The starting design is an antibody Fv modelled against a largely helical patch of an SCP2 domain-containing protein from Pseudomonadota.

Target: MTKQELVAKMQENQAWLPGKTVKLDFGGDEGAVLLDGKNNQVSESGDGAADTTIKVSWADWEAMANGQLDGMTAFMTGKLKVEGDMSNAMQLQGVLAKLR

Starting design: VH: QVQLQQSGPRLVRPSQTLSLTCAISGDSITAKYLIWSWIRQSPSRGLEWLGRTFYYEGWYNDYAVSVKSRITVNPDTSRNQFTLQLNSVTPEDTALYYCARAQLEDFKLLFVYWGQGTLVTVSS VL: QSALTQPASVSGSPGQSITISCTGTSSDIGSEWIVSWYQQHPDKAPKVLLYDVSKRPSGVSSRFSGSKSGNTASLTISGLQAEDQADYHCSSLDSSSQQVFGGGTKLTVL

Here is the predicted structure of the unmutated complex.
Amino acid sequence: MTKQELVAKMQENQAWLPGKTVKLDFGGDEGAVLLDGKNNQVSESGDGAADTTIKVSWADWEAMANGQLDGMTAFMTGKLKVEGDMSNAMQLQGVLAKLR
Amino acid sequence: QVQLQQSGPRLVRPSQTLSLTCAISGDSITAKYLIWSWIRQSPSRGLEWLGRTFYYEGWYNDYAVSVKSRITVNPDTSRNQFTLQLNSVTPEDTALYYCARAQLEDFKLLFVYWGQGTLVTVSS
Amino acid sequence: QSALTQPASVSGSPGQSITISCTGTSSDIGSEWIVSWYQQHPDKAPKVLLYDVSKRPSGVSSRFSGSKSGNTASLTISGLQAEDQADYHCSSLDSSSQQVFGGGTKLTVL
Repeated sequence: MTKQELVAKMQENQAWLPGKTVKLDFGGDEGAVLLDGKNNQVSESGDGAADTTIKVSWADWEAMANGQLDGMTAFMTGKLKVEGDMSNAMQLQGVLAKLR
Repeated sequence: QVQLQQSGPRLVRPSQTLSLTCAISGDSITAKYLIWSWIRQSPSRGLEWLGRTFYYEGWYNDYAVSVKSRITVNPDTSRNQFTLQLNSVTPEDTALYYCARAQLEDFKLLFVYWGQGTLVTVSS
Repeated sequence: QSALTQPASVSGSPGQSITISCTGTSSDIGSEWIVSWYQQHPDKAPKVLLYDVSKRPSGVSSRFSGSKSGNTASLTISGLQAEDQADYHCSSLDSSSQQVFGGGTKLTVL
């Protein structure tokens, strides 16, 4: 799955938290995805601040999407980092489960 | 029922290694999302997390920065237990030592089950 | 040297309400951290009192409530009772997954 395909799938499934912004920052050349619950949109922007930033490599993200790595284990092993409001990361787990 | 039973010496000389054991019943030490931890308590520093071990397709360890150069936490799957080794102790390591099981849920650790505590004195 | 700061002691009379604060002051802890509270009676291990800022485990009285505003979490005990006399500890993970405890607050019931 490409990043552009991910954005489209997330938009179709309304993969955001109402009233909140969450950035998925894949780092390096992979860039970021913004889950904008204030404007009800998903975009490929990494510029501004978000209420929560989740940092995870694209490879580890793909492993999570394929069911080979769960988010809690990724967090405890340092493959996934959360900056800002951690409660948004908790709530987002339920939203992202719907994409599977 | 989950129980954590501690054992080990209560007096250790300065410069020696403090070693404690925590035996687990009612859970497997390799259970997913369970984090096996050591925490100590002293009047001057309160509760102080020292380190943890946990299993996910292999063993991981994390240690508190303050003791990272001196600490090892070792799991033993055959005995369903884990140990604390703290090298080169000083009187400042005198504390009540607990083992505890944390459960990882929603990006947080809850320490629901604790051992009985072992007061370790470091003194000549 | 905790990134979580609590008052050393608080006191109250039976029937009153008291509040214990826990303030995060380090960039490592962040401004939106999630607090848990532990109650500890003398010679006992700590017991989970609240988690996720305000949630009570089964068996914890509704007299215990929690909140968070900005960098400060609060534990409120209403209808203070003699058995509430204990030490109270706040705790959270920091951004590096280090477990942090506040220095603890001794509650005296007069």

Residues are numbered sequentially along each chain, not by an antibody scheme. Heavy CDR-H3 lies across target M72, F75, M76 and M90, while CDR-H2 meets target T73, M76 and T77, and CDR-H1 reaches target D70. The light chain sits by target F75, M86 and M90. All structures and outcomes here are computed predictions, not measurements. Each mutant is compared with the reference, the best design so far, which at first is the starting design.

Q: Heavy K32 forms a salt bridge with target D70. Could K32N weaken the predicted interaction?

A: Unlikely; it should stay similar, and the reference stands. N32 has no steady partner, the pose shifts, and heavy Y33 loses its hydrogen bond to target D70. A new contact between light S97 and target F75 may compensate.

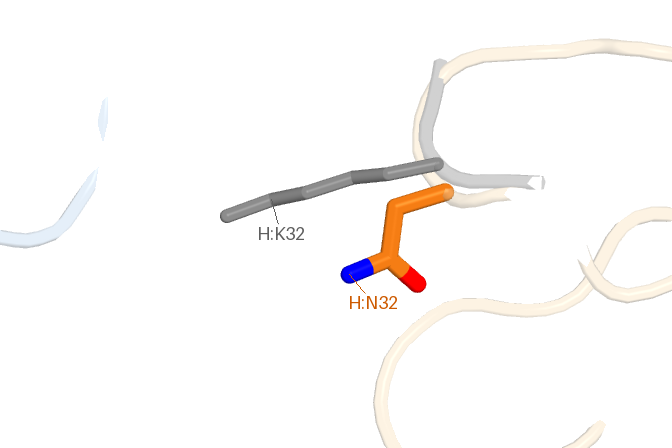
Heavy K32N, with the old side chain gray and the new one orange; target residues, otherwise blue, are too distant to appear. Each close-up shows one of several predicted models, with close polar atoms joined by dashes; the text counts only contacts that most of the models share.

Q: Heavy R52 rests against target M76. Which way does predicted binding move with R52P?

A: Downward. The complex can no longer be modelled reliably. Proline removes the long side chain that meets the methionine and may also distort the backbone.

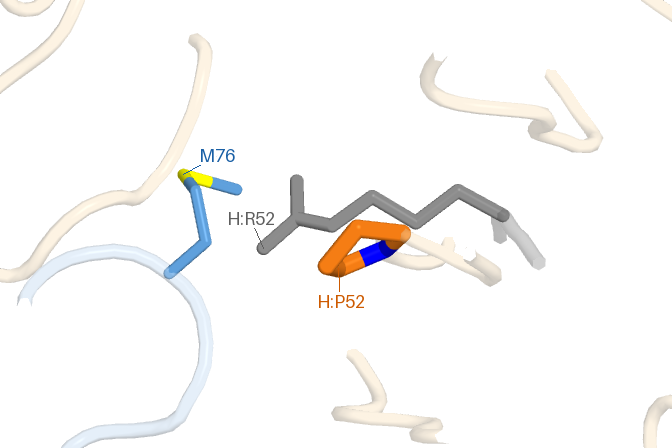
Heavy R52P beside target M76.

Q: Does heavy K32T, replacing the lysine paired with target D70, reduce predicted binding?

A: No, it holds, and the reference is unchanged. T32 makes no lasting target contact. With asparagine also tolerated, the salt bridge appears dispensable.

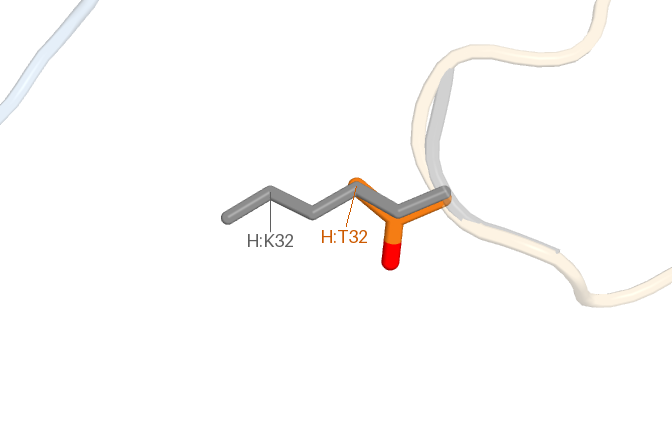
Heavy K32T, with no target residue near enough to show.

Q: Heavy D106 touches target M90, and heavy F107 nestles among target M72, F75, A89, M90 and Q93. Could D106E+F107T weaken the modelled interaction?

A: Yes, it likely does. The mutant has no dependable placement. Losing the aromatic ring is a plausible cause, but this pair does not separate the two mutations.

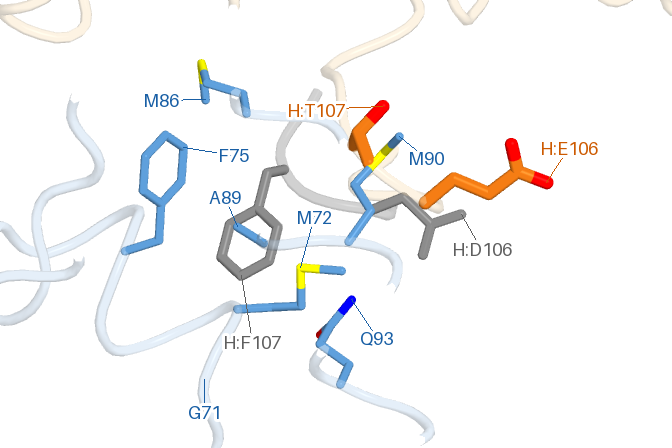
Heavy D106E+F107T laid onto the reference pose, near target M72, F75 and M90.

Q: Heavy Y33 hydrogen-bonds to target D70 and lies against it and M72. In which direction does Y33L move predicted binding?

A: Downward, with the binding geometry left uncertain. The hydrogen bond also disappears in K32N without penalty, so the ring's packing may be the greater loss.

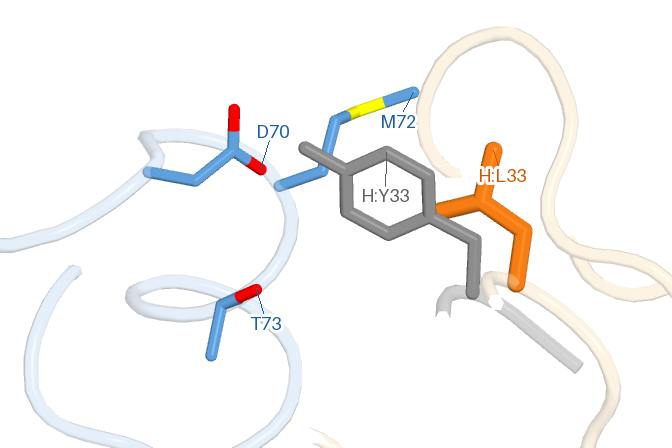
Heavy Y33L with target D70, M72 and T73.

Q: Does heavy F107S, replacing the ring between target M72, F75 and M90, reduce predicted binding?

A: Yes, sharply. No trustworthy pose emerges. Small, polar serine probably leaves this hydrophobic hollow unfilled, as threonine may in the double mutant.

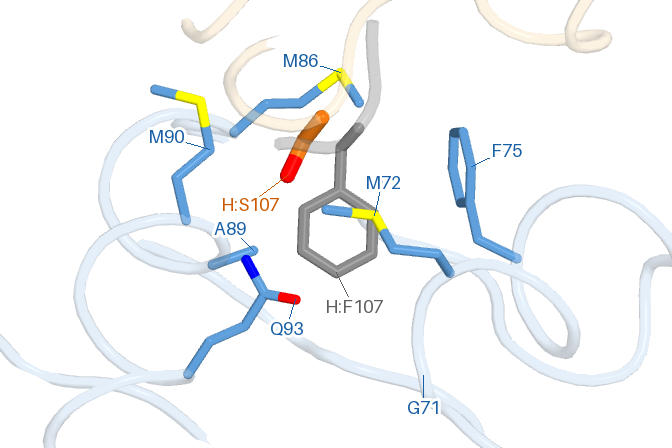
Heavy F107S laid onto the reference pose, near target M72, F75 and M90.

Q: Heavy Y56 contacts target L69 and T73 and hydrogen-bonds to the backbone of target Q68. Could Y56I weaken the predicted interaction?

A: Unlikely; it should stay about level, so tyrosine remains. I56 keeps only the contact with target T73, suggesting that modest packing there is enough.

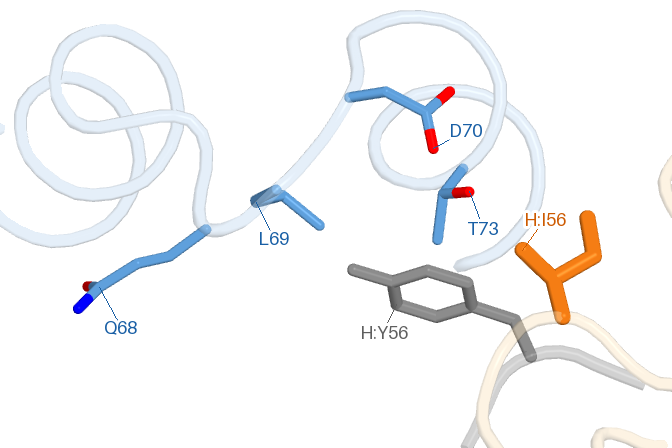
Heavy Y56I with target Q68, L69 and T73.

Q: Heavy Y56V puts a still smaller residue in place of the tyrosine by target Q68, L69 and T73. Which way does predicted binding go?

A: Neither way, and the reference stays. V56 touches target T73 and M76. Heavy K32 loses its salt bridge and heavy R52 its contact with target M76, perhaps offset as heavy I35 meets that methionine and heavy L104 reaches target F75.

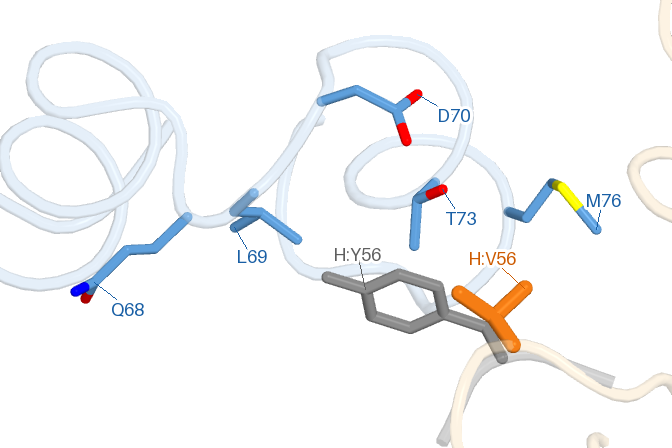
Heavy Y56V with target Q68, L69, T73 and M76.

Q: Light I34 leans on target M86 and M90. Does I34Y reduce predicted binding?

A: No, it holds, though the mutation is not kept. Y34 contacts target M72 and M90 in a shifted pose that loses some heavy-chain contacts with target D70 and Q68. The gains and losses may roughly cancel.

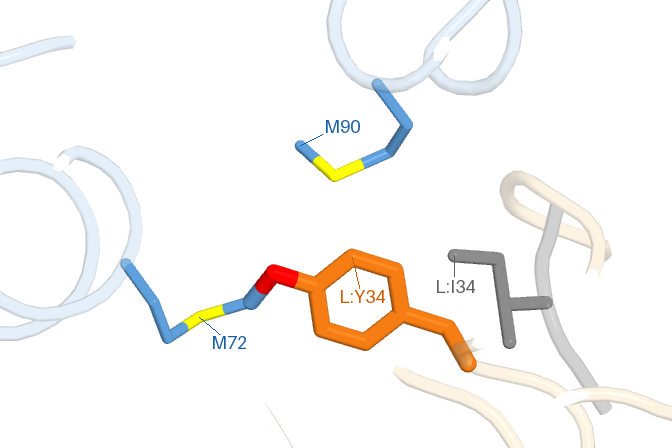
Light I34Y with target M72 and M90, the old binder laid onto the new pose.

Q: Heavy F54 covers target M76 and T77. Could F54Y weaken the computed interaction?

A: Yes, it likely does. The pose is too uncertain for contacts to explain why, though an added hydroxyl could be costly to bury against the methionine.

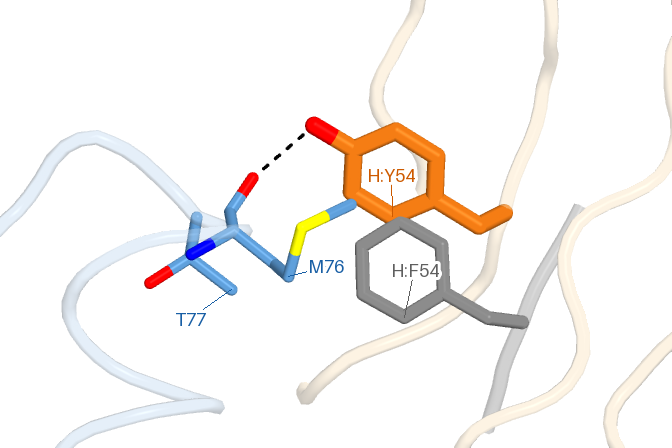
Heavy F54Y beside target M76 and T77.

Q: Heavy L104 sits against target M72 and M76. What direction does predicted binding take with L104M?

A: Upward, and this mutant becomes the reference. M104 touches the same methionines, and its flexible side chain may fit them more closely. Light S97 gains contact with target F75, while heavy K32 and Y33 let go of target D70.

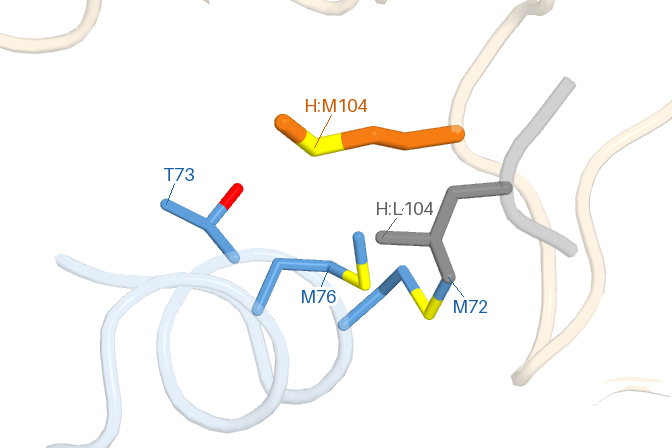
Heavy L104M with target M72, T73 and M76.

Q: Heavy E105 only grazes target M72. Does E105V reduce predicted binding?

A: Yes, greatly, and the complex cannot be placed with confidence. So faint a contact does not explain the drop. Glutamate may help shape CDR-H3 in a way that branched, nonpolar valine cannot.

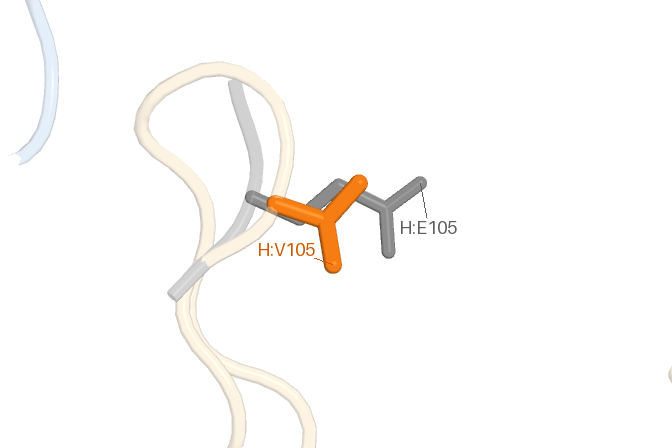
Heavy E105V laid onto the reference pose, with no target residue close enough to draw.

Q: Could heavy R52L, replacing the arginine alongside target M76, weaken the predicted interaction?

A: Yes, likely by a large margin. No reliable arrangement is found. Since leucine and proline both fare poorly, arginine's reach or charge probably supplies something beyond a hydrophobic contact.

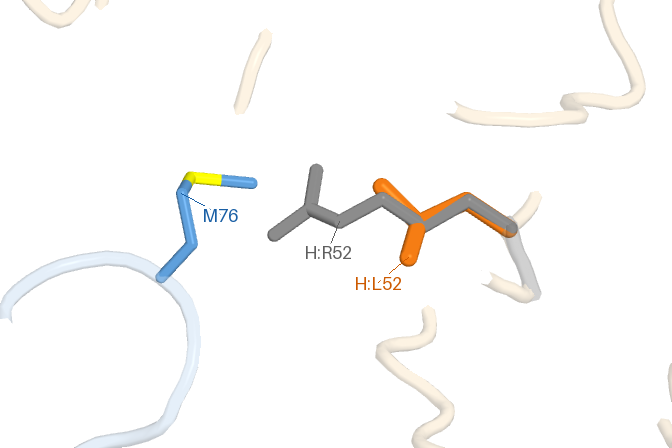
Heavy R52L laid onto the reference pose, beside target M76.

Q: In the current reference, heavy Y56 touches target L69 and T73. Which way does Y56M move predicted binding?

A: Downward. M56 merely brushes target T73. Tyrosine, isoleucine and valine all maintain that contact, perhaps because they are less flexible, although the latter two are assessed without heavy L104M.

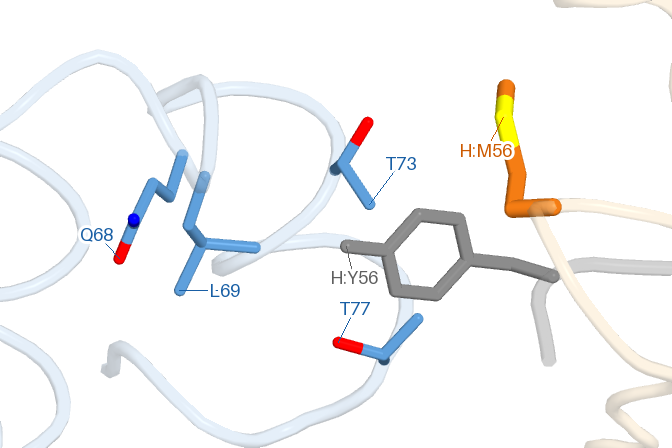
Heavy Y56M with target L69, T73 and T77.

Q: Heavy F107 now contacts target M72, F75, M86, A89, M90 and Q93. Does F107W reduce predicted binding?

A: No, it increases it, and F107W joins L104M in the reference. W107 trades target Q93 for G71 and keeps the other partners, while light L93 regains target F75. The larger ring probably fills the hollow more fully.

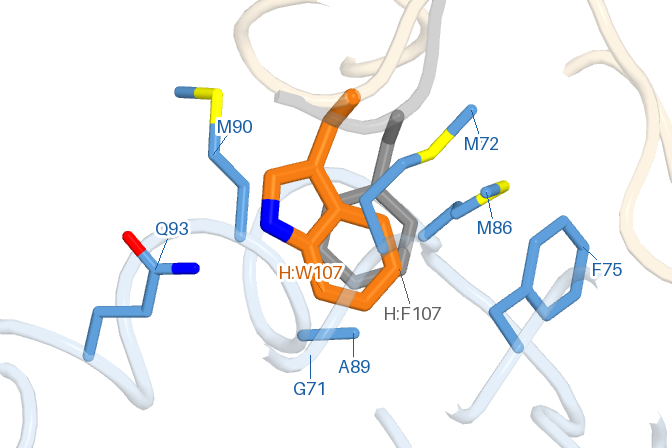
Heavy F107W among target G71, M72, F75, M86 and M90.

Q: Heavy W107 spans target G71, M72, F75, M86, A89 and M90. Could W107Y weaken the modelled interaction?

A: Yes, it likely does, so tryptophan stays. Y107 gains a hydrogen bond to target Q93 but loses target F75, M86 and A89. The polar bond apparently does not repay the lost hydrophobic packing.

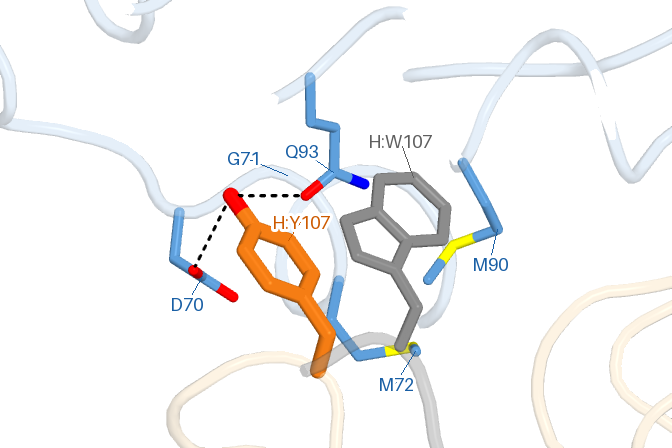
Heavy W107Y with target G71, M72, M90 and Q93, the old binder laid onto the new pose.

Q: Heavy I35 skims target M76, and light E32 rests on target S87. Which way does predicted binding move with heavy I35L + light E32G?

A: Upward, and both mutations enter the reference. Heavy L35 still only skims target M76, and light G32 lightly touches target D85, M86, S87 and M90. Light S31 gains a backbone-to-backbone hydrogen bond with target M86, and light W33 replaces light L93 against target F75. Removing a negative charge near target D85 may let the loop settle closer, but neither mutation is tested alone.

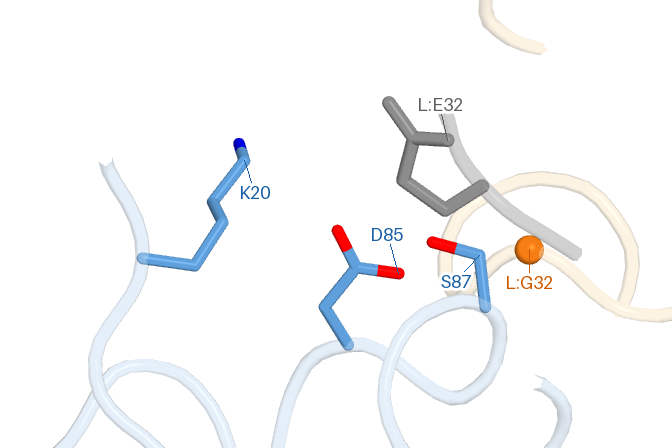
Light E32G with target K20, D85 and S87.

The best design overall carries heavy I35L+L104M+F107W and light E32G, and its predicted binding is far better than the starting design's, with a confidently modelled interface.

Final design: VH: QVQLQQSGPRLVRPSQTLSLTCAISGDSITAKYLLWSWIRQSPSRGLEWLGRTFYYEGWYNDYAVSVKSRITVNPDTSRNQFTLQLNSVTPEDTALYYCARAQMEDWKLLFVYWGQGTLVTVSS VL: QSALTQPASVSGSPGQSITISCTGTSSDIGSGWIVSWYQQHPDKAPKVLLYDVSKRPSGVSSRFSGSKSGNTASLTISGLQAEDQADYHCSSLDSSSQQVFGGGTKLTVL

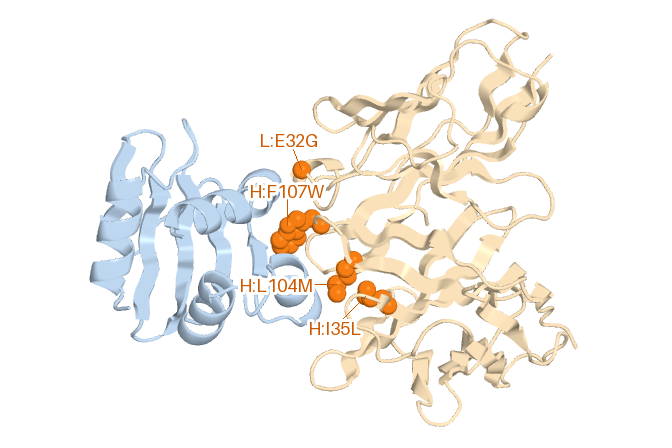
The whole final complex, with the target pale blue, the binder pale orange and side chains that differ from the start as orange spheres.

The predictions favor a binder that covers the hydrophobic surface formed by target M72, F75, M76, M86 and M90. At its centre, heavy 107 needs a large aromatic side chain, with tryptophan the best of those tried, and heavy 104 does better with methionine than leucine. Heavy R52, F54, Y60 and L109 line target M76 and T77, while heavy 56 accepts tyrosine or a branched hydrophobic residue that holds target T73. The light chain adds packing from W33, I34 and S97 and a backbone hydrogen bond from S31, possibly helped by glycine at light 32.

The salt bridge to target D70 appears optional. The predictions argue against small polar residues or tyrosine at heavy 107, a hydroxyl on heavy F54 and methionine at heavy 56. They also favor keeping heavy Y33, R52 and E105, even though the glutamate scarcely meets the target.